Target, Ig-like protein group 2 from Mucilaginibacter yixingensis: MKVKRIYGILFLILMIGAFSCQKADLQSVLQSISFNDQTLNLKVGDTQTLKPVFTPDSFSTLPVVWSTGDESVVTVSQTGIIYATSPGTTWVSVKDKNSATKGKLVIVVTN

Starting antibody Fv, numbered sequentially along each chain: VH: QVQLQESGPGLVKPSETLSLTCSISGVSIDDGGRSWIRQSPGKGLEWIGYIINQEYIDYNPSLKSRLTISVDTSKNQFSLKITSVTAADTAVYYCASQEDGTNNAFVYWGQGTPVTVSS VL: EIVLTQSPATLSVSPGGRASLSCRASQSVGGSLSWYQQKPGQAPRLVIYGASRRATDISPRFSGSRSGTDFNLTISRMQSGDFAVYFCQQTSLFPYTFGQGTKLEIK

Predicted structure:
Amino acid sequence: MKVKRIYGILFLILMIGAFSCQKADLQSVLQSISFNDQTLNLKVGDTQTLKPVFTPDSFSTLPVVWSTGDESVVTVSQTGIIYATSPGTTWVSVKDKNSATKGKLVIVVTN
Amino acid sequence: QVQLQESGPGLVKPSETLSLTCSISGVSIDDGGRSWIRQSPGKGLEWIGYIINQEYIDYNPSLKSRLTISVDTSKNQFSLKITSVTAADTAVYYCASQEDGTNNAFVYWGQGTPVTVSS
Amino acid sequence: EIVLTQSPATLSVSPGGRASLSCRASQSVGGSLSWYQQKPGQAPRLVIYGASRRATDISPRFSGSRSGTDFNLTISRMQSGDFAVYFCQQTSLFPYTFGQGTKLEIK
């Protein structure tokens, strides 16, 4: 009777330990970068600081790389500040520096 | 290596629907922008429309009422439908991709697929 | 829509020579103009984007320039692989448009 209860406790501890490790691994991995809006409408000369959403949000201070589909329409700084330079439609991307995880926001610039 | 490949019927009857698919490898369909372009004998290159993500779609106004562009992310594919086709829709159809930092230029192209609209 | 007018329609150049192709936009496109090379039976290939930036693996013999709404593609020391049709394209305003092409042929 004591031996069966000891094995039951060890099995429970192993199952709890495995579940905790699996949960911690999911929390320690960047899952997505996104924006609350899908499209941002700007006028030429507008500037704005973009605020991407990281999942989980513990990654919000990760080093990222910002890029634009067309810098002659909209430029982006490495801190996420955009400037609308001329009319057109393009996007701004934010990518985790060390993975393929990337978020994108469509930018429409009008006069 | 990013690669695009068009597929679909090469012959379509007038008034029917032209339906094409572009398969993408080497990059996620959600990266950059994706376009359809056609090239007809004597008319040159014509942009049909594009999709950015699954969300933003824009069509050439001259074709807009007959066009549908859609995405299947699970297959990494995007598709073109043109309804009520006529002989004017006979062309070689290309899919192409636009990448970050290239001024919306079409960086990668499929090989092209000829489509003839004929009785 | 923005009309791109290419000239000349055909340009004959000897191997080793220099070619200059013109594209004029009907209104401002900023720097959102690209050039494509197309050989018979092939898809277009990006050569220049952003008016003056070479695409990946494009020889420095190719250069692009802009003066207002006038754009030029220049190819120095012409090689056999450079004889093709060249198209300009604007991606500034919807709908995107292409020029009608310049055929670059051996003299």

All structures and binding effects here were computed, and none was tested experimentally.

## Round 1

Heavy-chain I52V, D100Y and G101D were combined with light-chain L93A. Ile52 had packed against target Trp91, Lys104 and Val106, and Leu93 against target Pro87. Asp100 had hydrogen-bonded to target Ser67, Trp91 and Ser93 and formed a salt bridge with Lys102, while Gly101 made a backbone hydrogen bond with target Thr68.

With these included, the binder was predicted to fall far short of the starting design, which remained the running best. No reliable pose emerged. Removing a polar network while shortening two hydrophobic side chains may have been too much.

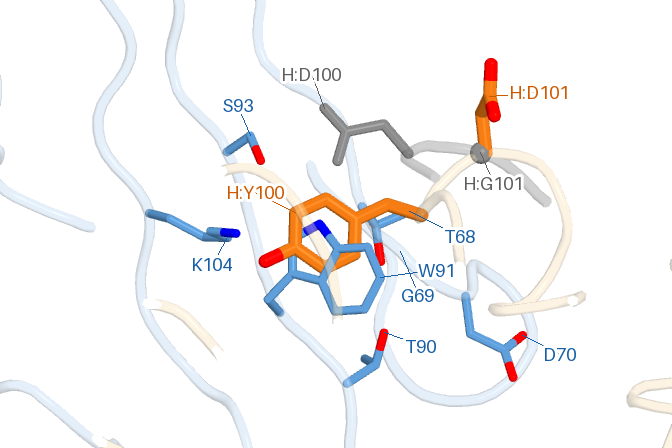
Heavy-chain D100Y and G101D overlaid on the earlier pose near target Thr68, Trp91 and Ser93, with old side chains gray, new ones orange and target residues blue. In every panel, a dashed line is a polar contact in that particular model; the text goes by what most predictions agree on, which may be fewer bonds.

## Round 2

Heavy-chain D30E and G32P replaced two CDR-H1 residues that made backbone hydrogen bonds to target Lys104.

Predicted binding went down, and both were dropped. The new residues only grazed Lys104. Proline restricts the backbone and lacks an amide hydrogen, so it may have reshaped the loop, though Glu30 could also have contributed.

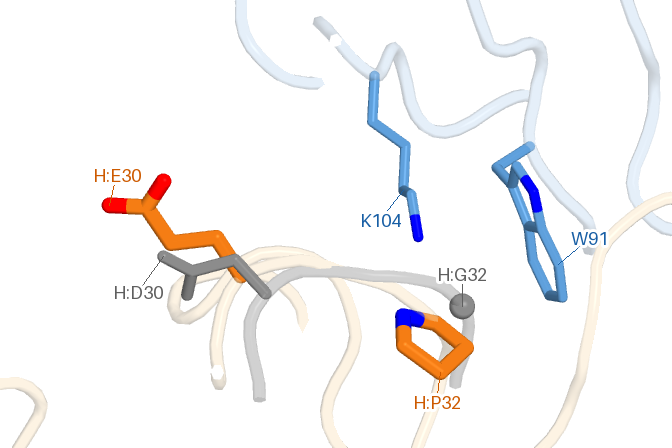
Heavy-chain D30E and G32P beside target Trp91 and Lys104.

## Round 3

Light-chain S92Q changed a CDR-L3 serine that had just brushed target Pro87 and Gly88.

In this variant, predicted recognition of the target was far better, and it became the running best. Gln92 hydrogen-bonded to the backbone of Pro87. Its longer side chain probably bridged a gap that serine could not.

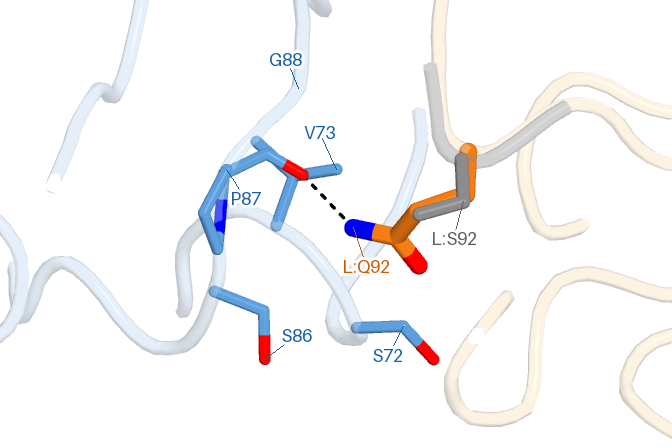
Light-chain S92Q beside target Ser86, Pro87 and Gly88.

## Round 4

Heavy-chain G33D and Y56H came next. Gly33 had lain at the edge of target Trp91, and Tyr56, in CDR-H2, had packed against target Thr89, Val106 and Val108.

For this pair, computed binding was much lower, and neither was kept. The pose changed: Asp33 paired with target Lys102, while His56 packed on target Val65 and hydrogen-bonded to Ser67. The smaller, more polar histidine may have suited the original valine patch poorly, or Asp33 may have crowded Trp91.

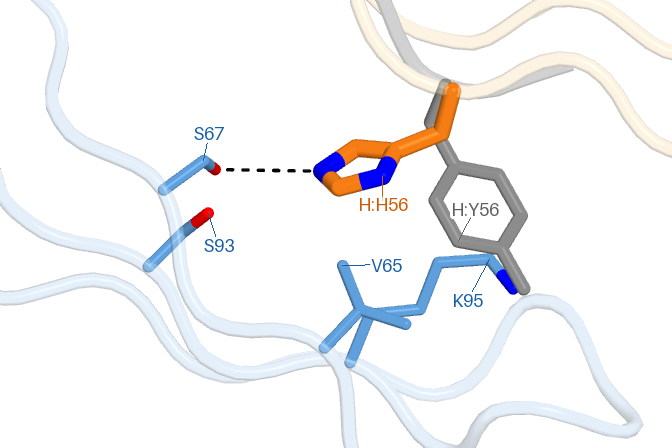
Heavy-chain Y56H near target Val65 and Ser67, with the old binder overlaid on the new pose.

## Round 5

Heavy-chain G32H and D100L were joined by light-chain R53W and L93I. Gly32 had bonded through its backbone to target Lys104, and Asp100 had engaged target Ser67, Trp91, Ser93 and Lys102. Arg53 had formed a salt bridge with target Glu71, and Leu93 had rested on target Pro87.

The modeled interaction lost a great deal of strength against the running best, which stood. The variant could not be placed reliably. Leucine and tryptophan carry no charge, so the loss of two salt bridges was a plausible cause.

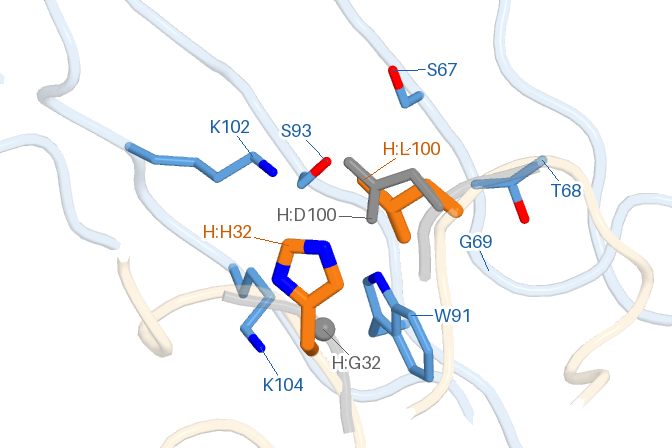
Heavy-chain D100L and G32H overlaid on the earlier pose near target Trp91, Ser93, Lys102 and Lys104.

## Round 6

Heavy-chain D100E added one methylene to the CDR-H3 aspartate that sat among target Ser67, Trp91, Ser93 and Lys102.

With D100E, the binder appeared in the prediction to bind far less tightly, and it was set aside. Glu100 kept the salt bridge and hydrogen-bonded to Ser67, Trp91 and Ser93, so the contacts did not explain the loss. The longer side chain may have fitted only with strain.

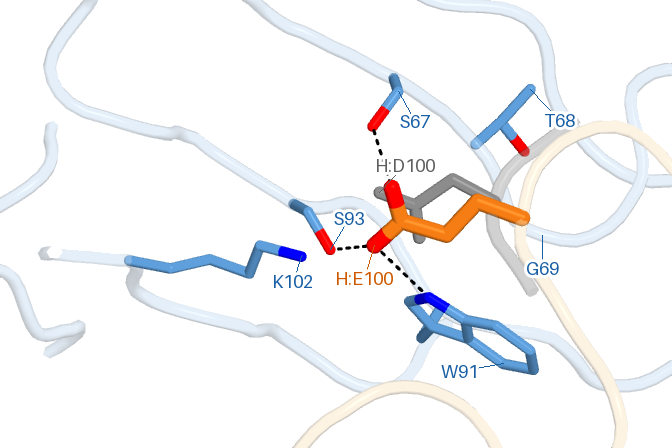
Heavy-chain D100E among target Ser67, Trp91, Ser93 and Lys102.

## Round 7

Heavy-chain D31W and T102L were tried together. Asp31 had formed a salt bridge with target Lys102, and Thr102 had only skimmed target Gly69.

With both included, the binder was expected to outbind the running best, and it took that place. Trp31 packed on target Lys102, Leu102 remained marginal to the interface, and heavy-chain Gly32 lost its bond to target Lys104. An aromatic ring can pack well along a lysine, but the gain could not be assigned to either substitution.

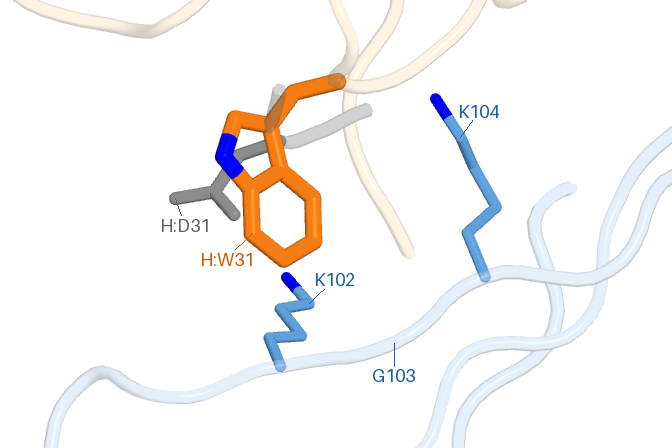
Heavy-chain D31W beside target Lys102, Gly103 and Lys104.

## Round 8

Heavy-chain W31D, Y56F and E99R were combined with light-chain L93S. Trp31 had packed on target Lys102, Tyr56 on target Thr89, Val106 and Val108, and Leu93 on target Pro87. Glu99 had lightly touched target Gly69 and Trp91.

Predicted binding dropped steeply, and the set was discarded. In a different pose, Phe56 lay against target Val65, Ser67, Ser93 and Lys95, and light-chain Ser93 against target Asn98. Asp31 and Arg99 found no stable partner. The charge reversal in CDR-H3 or the loss of leucine packing may have unsettled the original pose.

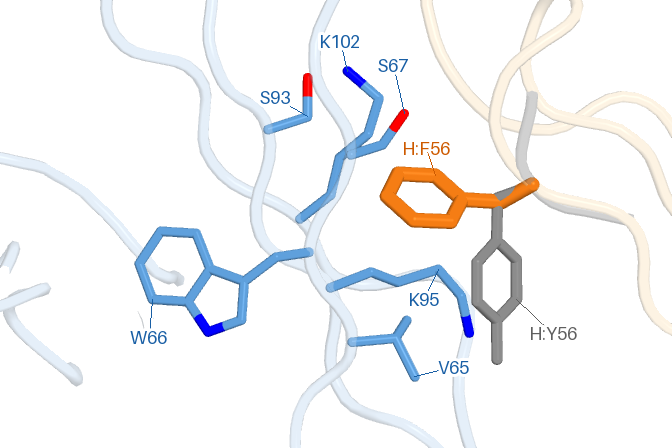
Heavy-chain Y56F near target Val65, Ser67, Ser93 and Lys95, with the old binder overlaid on the new pose.

## Round 9

Heavy-chain D30Y, D100H and N104R came with light-chain L93M. Asp30 had bonded through its backbone to target Lys104, Asp100 had held its polar network, and Leu93 had covered target Pro87. Asn104 had packed on target Asp70 and hydrogen-bonded to target Thr90 and the backbones of Gly69 and Thr89.

In this variant, computed recognition was far poorer, and nothing was carried forward. The model found no dependable pose. Histidine and arginine probably could not reproduce the short-range bonds of Asp100 and Asn104, though neither was tested alone.

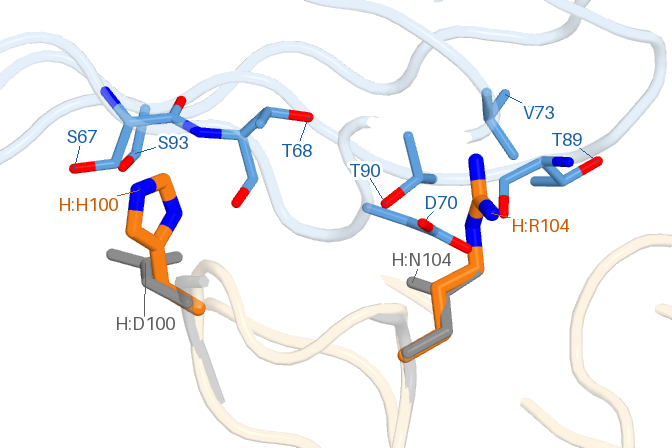
Heavy-chain N104R and D100H overlaid on the earlier pose near target Ser67, Asp70, Thr89 and Thr90.

## Round 10

Heavy-chain D100E was paired with G101N. Asp100 had linked target Ser67, Trp91, Ser93 and Lys102, and Gly101 had bonded backbone to backbone with target Thr68.

For this pair, predicted binding was far lower, leaving the running best unchanged. The pose shifted, with Glu100 only grazing Lys102 and Asn101 making no lasting contact. Given round 6, D100E could have accounted for the loss by itself.

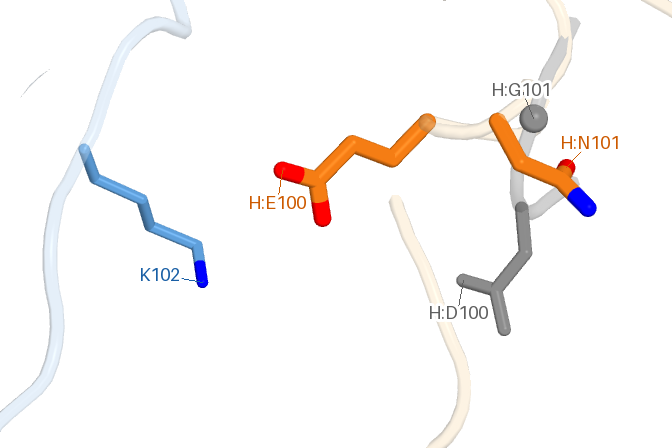
Heavy-chain D100E and G101N with target Lys102, the old binder overlaid on the new pose.

## Round 11

Heavy-chain E99R reversed the charge of a CDR-H3 residue in only faint contact with target Gly69 and Trp91.

The interaction was predicted to lose much of its strength, and the substitution was dropped. No credible pose was obtained, which such sparse contacts did not explain. Glu99 may have supported the loop's shape or complemented the positive charge of nearby target Lys102.

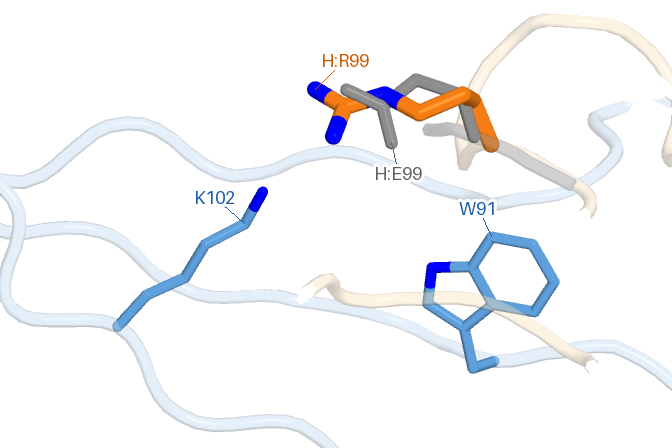
Heavy-chain E99R overlaid on the earlier pose near target Trp91 and Lys102.

## Round 12

Heavy-chain E99R and D100E were combined, replacing the glutamate that skirted target Gly69 and Trp91 and the aspartate that bonded to target Ser67, Trp91, Ser93 and Lys102.

With both, the modeled binder appeared to bind far less tightly, and the running best stood. Its placement was again uncertain. Each substitution had been unfavorable alone, and there was no sign that one compensated for the other.

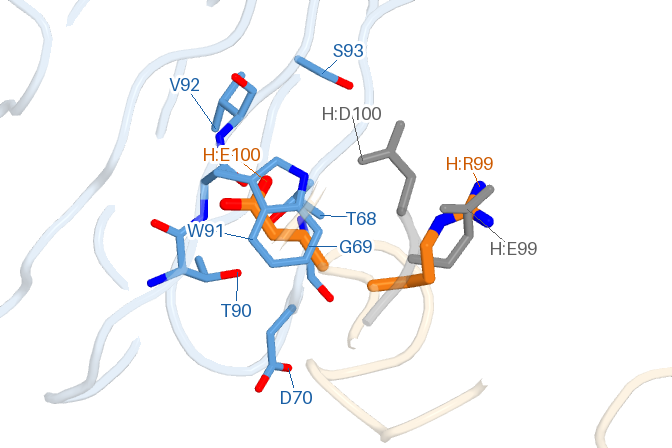
Heavy-chain D100E and E99R overlaid on the earlier pose near target Gly69, Trp91 and Ser93.

## Round 13

Heavy-chain W31D, E55D and G101N were combined with light-chain G30S. Trp31 had packed on target Lys102, Glu55 had brushed target Gln38, and Gly101 had made the backbone bond with target Thr68. Light-chain Gly30 had no consistent contact.

With these included, the binder was predicted to outbind the running best, and all were carried forward. Light-chain Ser30 hydrogen-bonded to target Ser86, Asp55 packed on Gln38, and Asn101 kept the Thr68 bond. Asp31 only grazed target Lys102 and Lys104. The added contacts at Ser86 and Gln38 may have outweighed the lost tryptophan packing, but their shares were not separable.

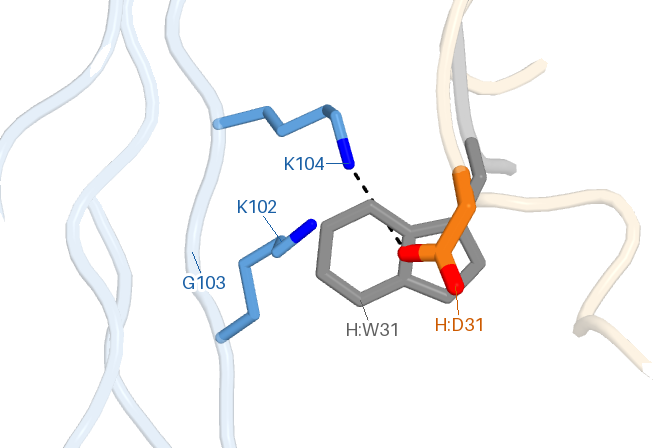
Heavy-chain W31D beside target Lys102, Gly103 and Lys104.

## Round 14

The substitutions were heavy-chain G32K, E99L, N103Q and N104K. Gly32 had been marginal to target Lys104, and Glu99 to target Gly69 and Trp91. Both asparagines had made backbone bonds with Gly69. Asn103 had also hydrogen-bonded to target Asp70, and Asn104 to target Thr89 and Thr90.

Expected binding went down sharply, and none was kept. No trustworthy pose resulted. Longer side chains may have disrupted the close fit of CDR-H3, while added positive charge may have been unwelcome near the target's lysines.

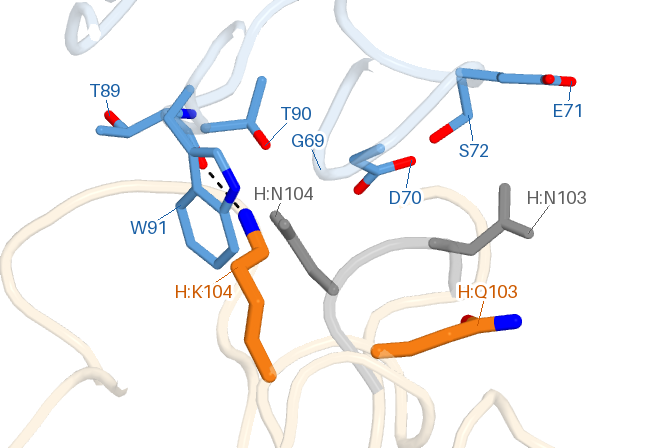
Heavy-chain N104K and N103Q near target Gly69, Asp70, Thr89 and Thr90.

## Round 15

Heavy-chain E99T accompanied light-chain G31L, S32R and Q92S. Glu99 had lightly touched target Gly69 and Trp91. Gly31 had bonded through its backbone to target Ser72, Ser32 had hydrogen-bonded to target Asp70, and Gln92 to the backbone of target Pro87.

In this variant, predicted recognition was far poorer, and it was discarded. Arg32 formed a salt bridge with Asp70, hydrogen-bonded to Ser72, Pro87 and target Ser86, and packed on target Val73. Heavy-chain Asp31 and Gly32 regained their bonds to target Lys102 and Lys104, while Thr99 stayed peripheral. However, Leu31 lost contact, Ser92 only brushed target Gly88, and light-chain Leu93 left Pro87. Undoing the round 3 substitution probably contributed, and arginine's many contacts did not rescue the combination.

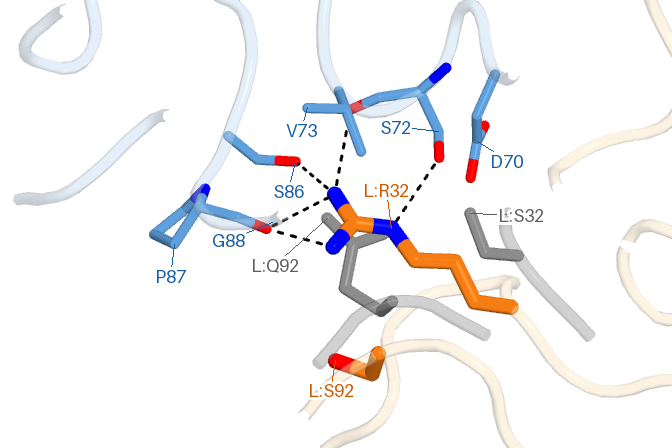
Light-chain S32R and Q92S near target Asp70, Ser72, Ser86 and Pro87.

## Final design and what the predictions favor

The round 13 design was the overall best: VH: QVQLQESGPGLVKPSETLSLTCSISGVSIDDGGRSWIRQSPGKGLEWIGYIINQDYIDYNPSLKSRLTISVDTSKNQFSLKITSVTAADTAVYYCASQEDNLNNAFVYWGQGTPVTVSS VL: EIVLTQSPATLSVSPGGRASLSCRASQSVSGSLSWYQQKPGQAPRLVIYGASRRATDISPRFSGSRSGTDFNLTISRMQSGDFAVYFCQQTQLFPYTFGQGTKLEIK

It carried heavy-chain E55D, G101N and T102L and light-chain G30S and S92Q. Its interface was modeled with confidence, and it was predicted to bind far better than the starting design.

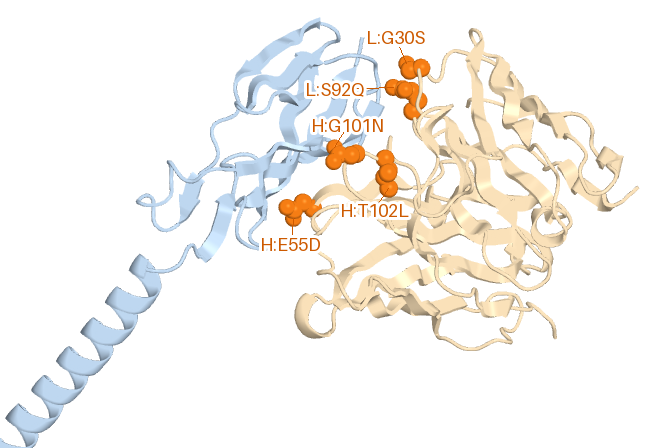
The final complex, with the target pale blue, the binder pale orange and side chains that differ from the start as orange spheres.

The predictions favor short polar side chains in heavy-chain CDR-H3: Asp100 for target Ser67, Trp91, Ser93 and Lys102, and Asn103 and Asn104 for target Gly69, Asp70, Thr89 and Thr90. At heavy-chain position 101, glycine and asparagine could both support the backbone bond to target Thr68. Hydrophobic packing came from heavy-chain Ile52 and Tyr56, across target Trp91, Thr89, Val106 and Val108, and from light-chain Leu93 on target Pro87.

In the light chain, the predictions favor a polar side chain long enough to reach the target's Pro87 backbone, with Gln92 the only gain traced to a single substitution. The best design also paired light-chain Ser30, Gly31, Ser32 and Arg53 with target Ser86, Ser72, Asp70 and Glu71, respectively.

The clearest things to avoid were lengthening heavy-chain Asp100, even to glutamate, and reversing the charge of heavy-chain Glu99 despite its slight contacts. Every variant that replaced heavy-chain Gly32, Tyr56 or Asn104, or light-chain Leu93, also had weaker predicted binding, although those substitutions always came with others.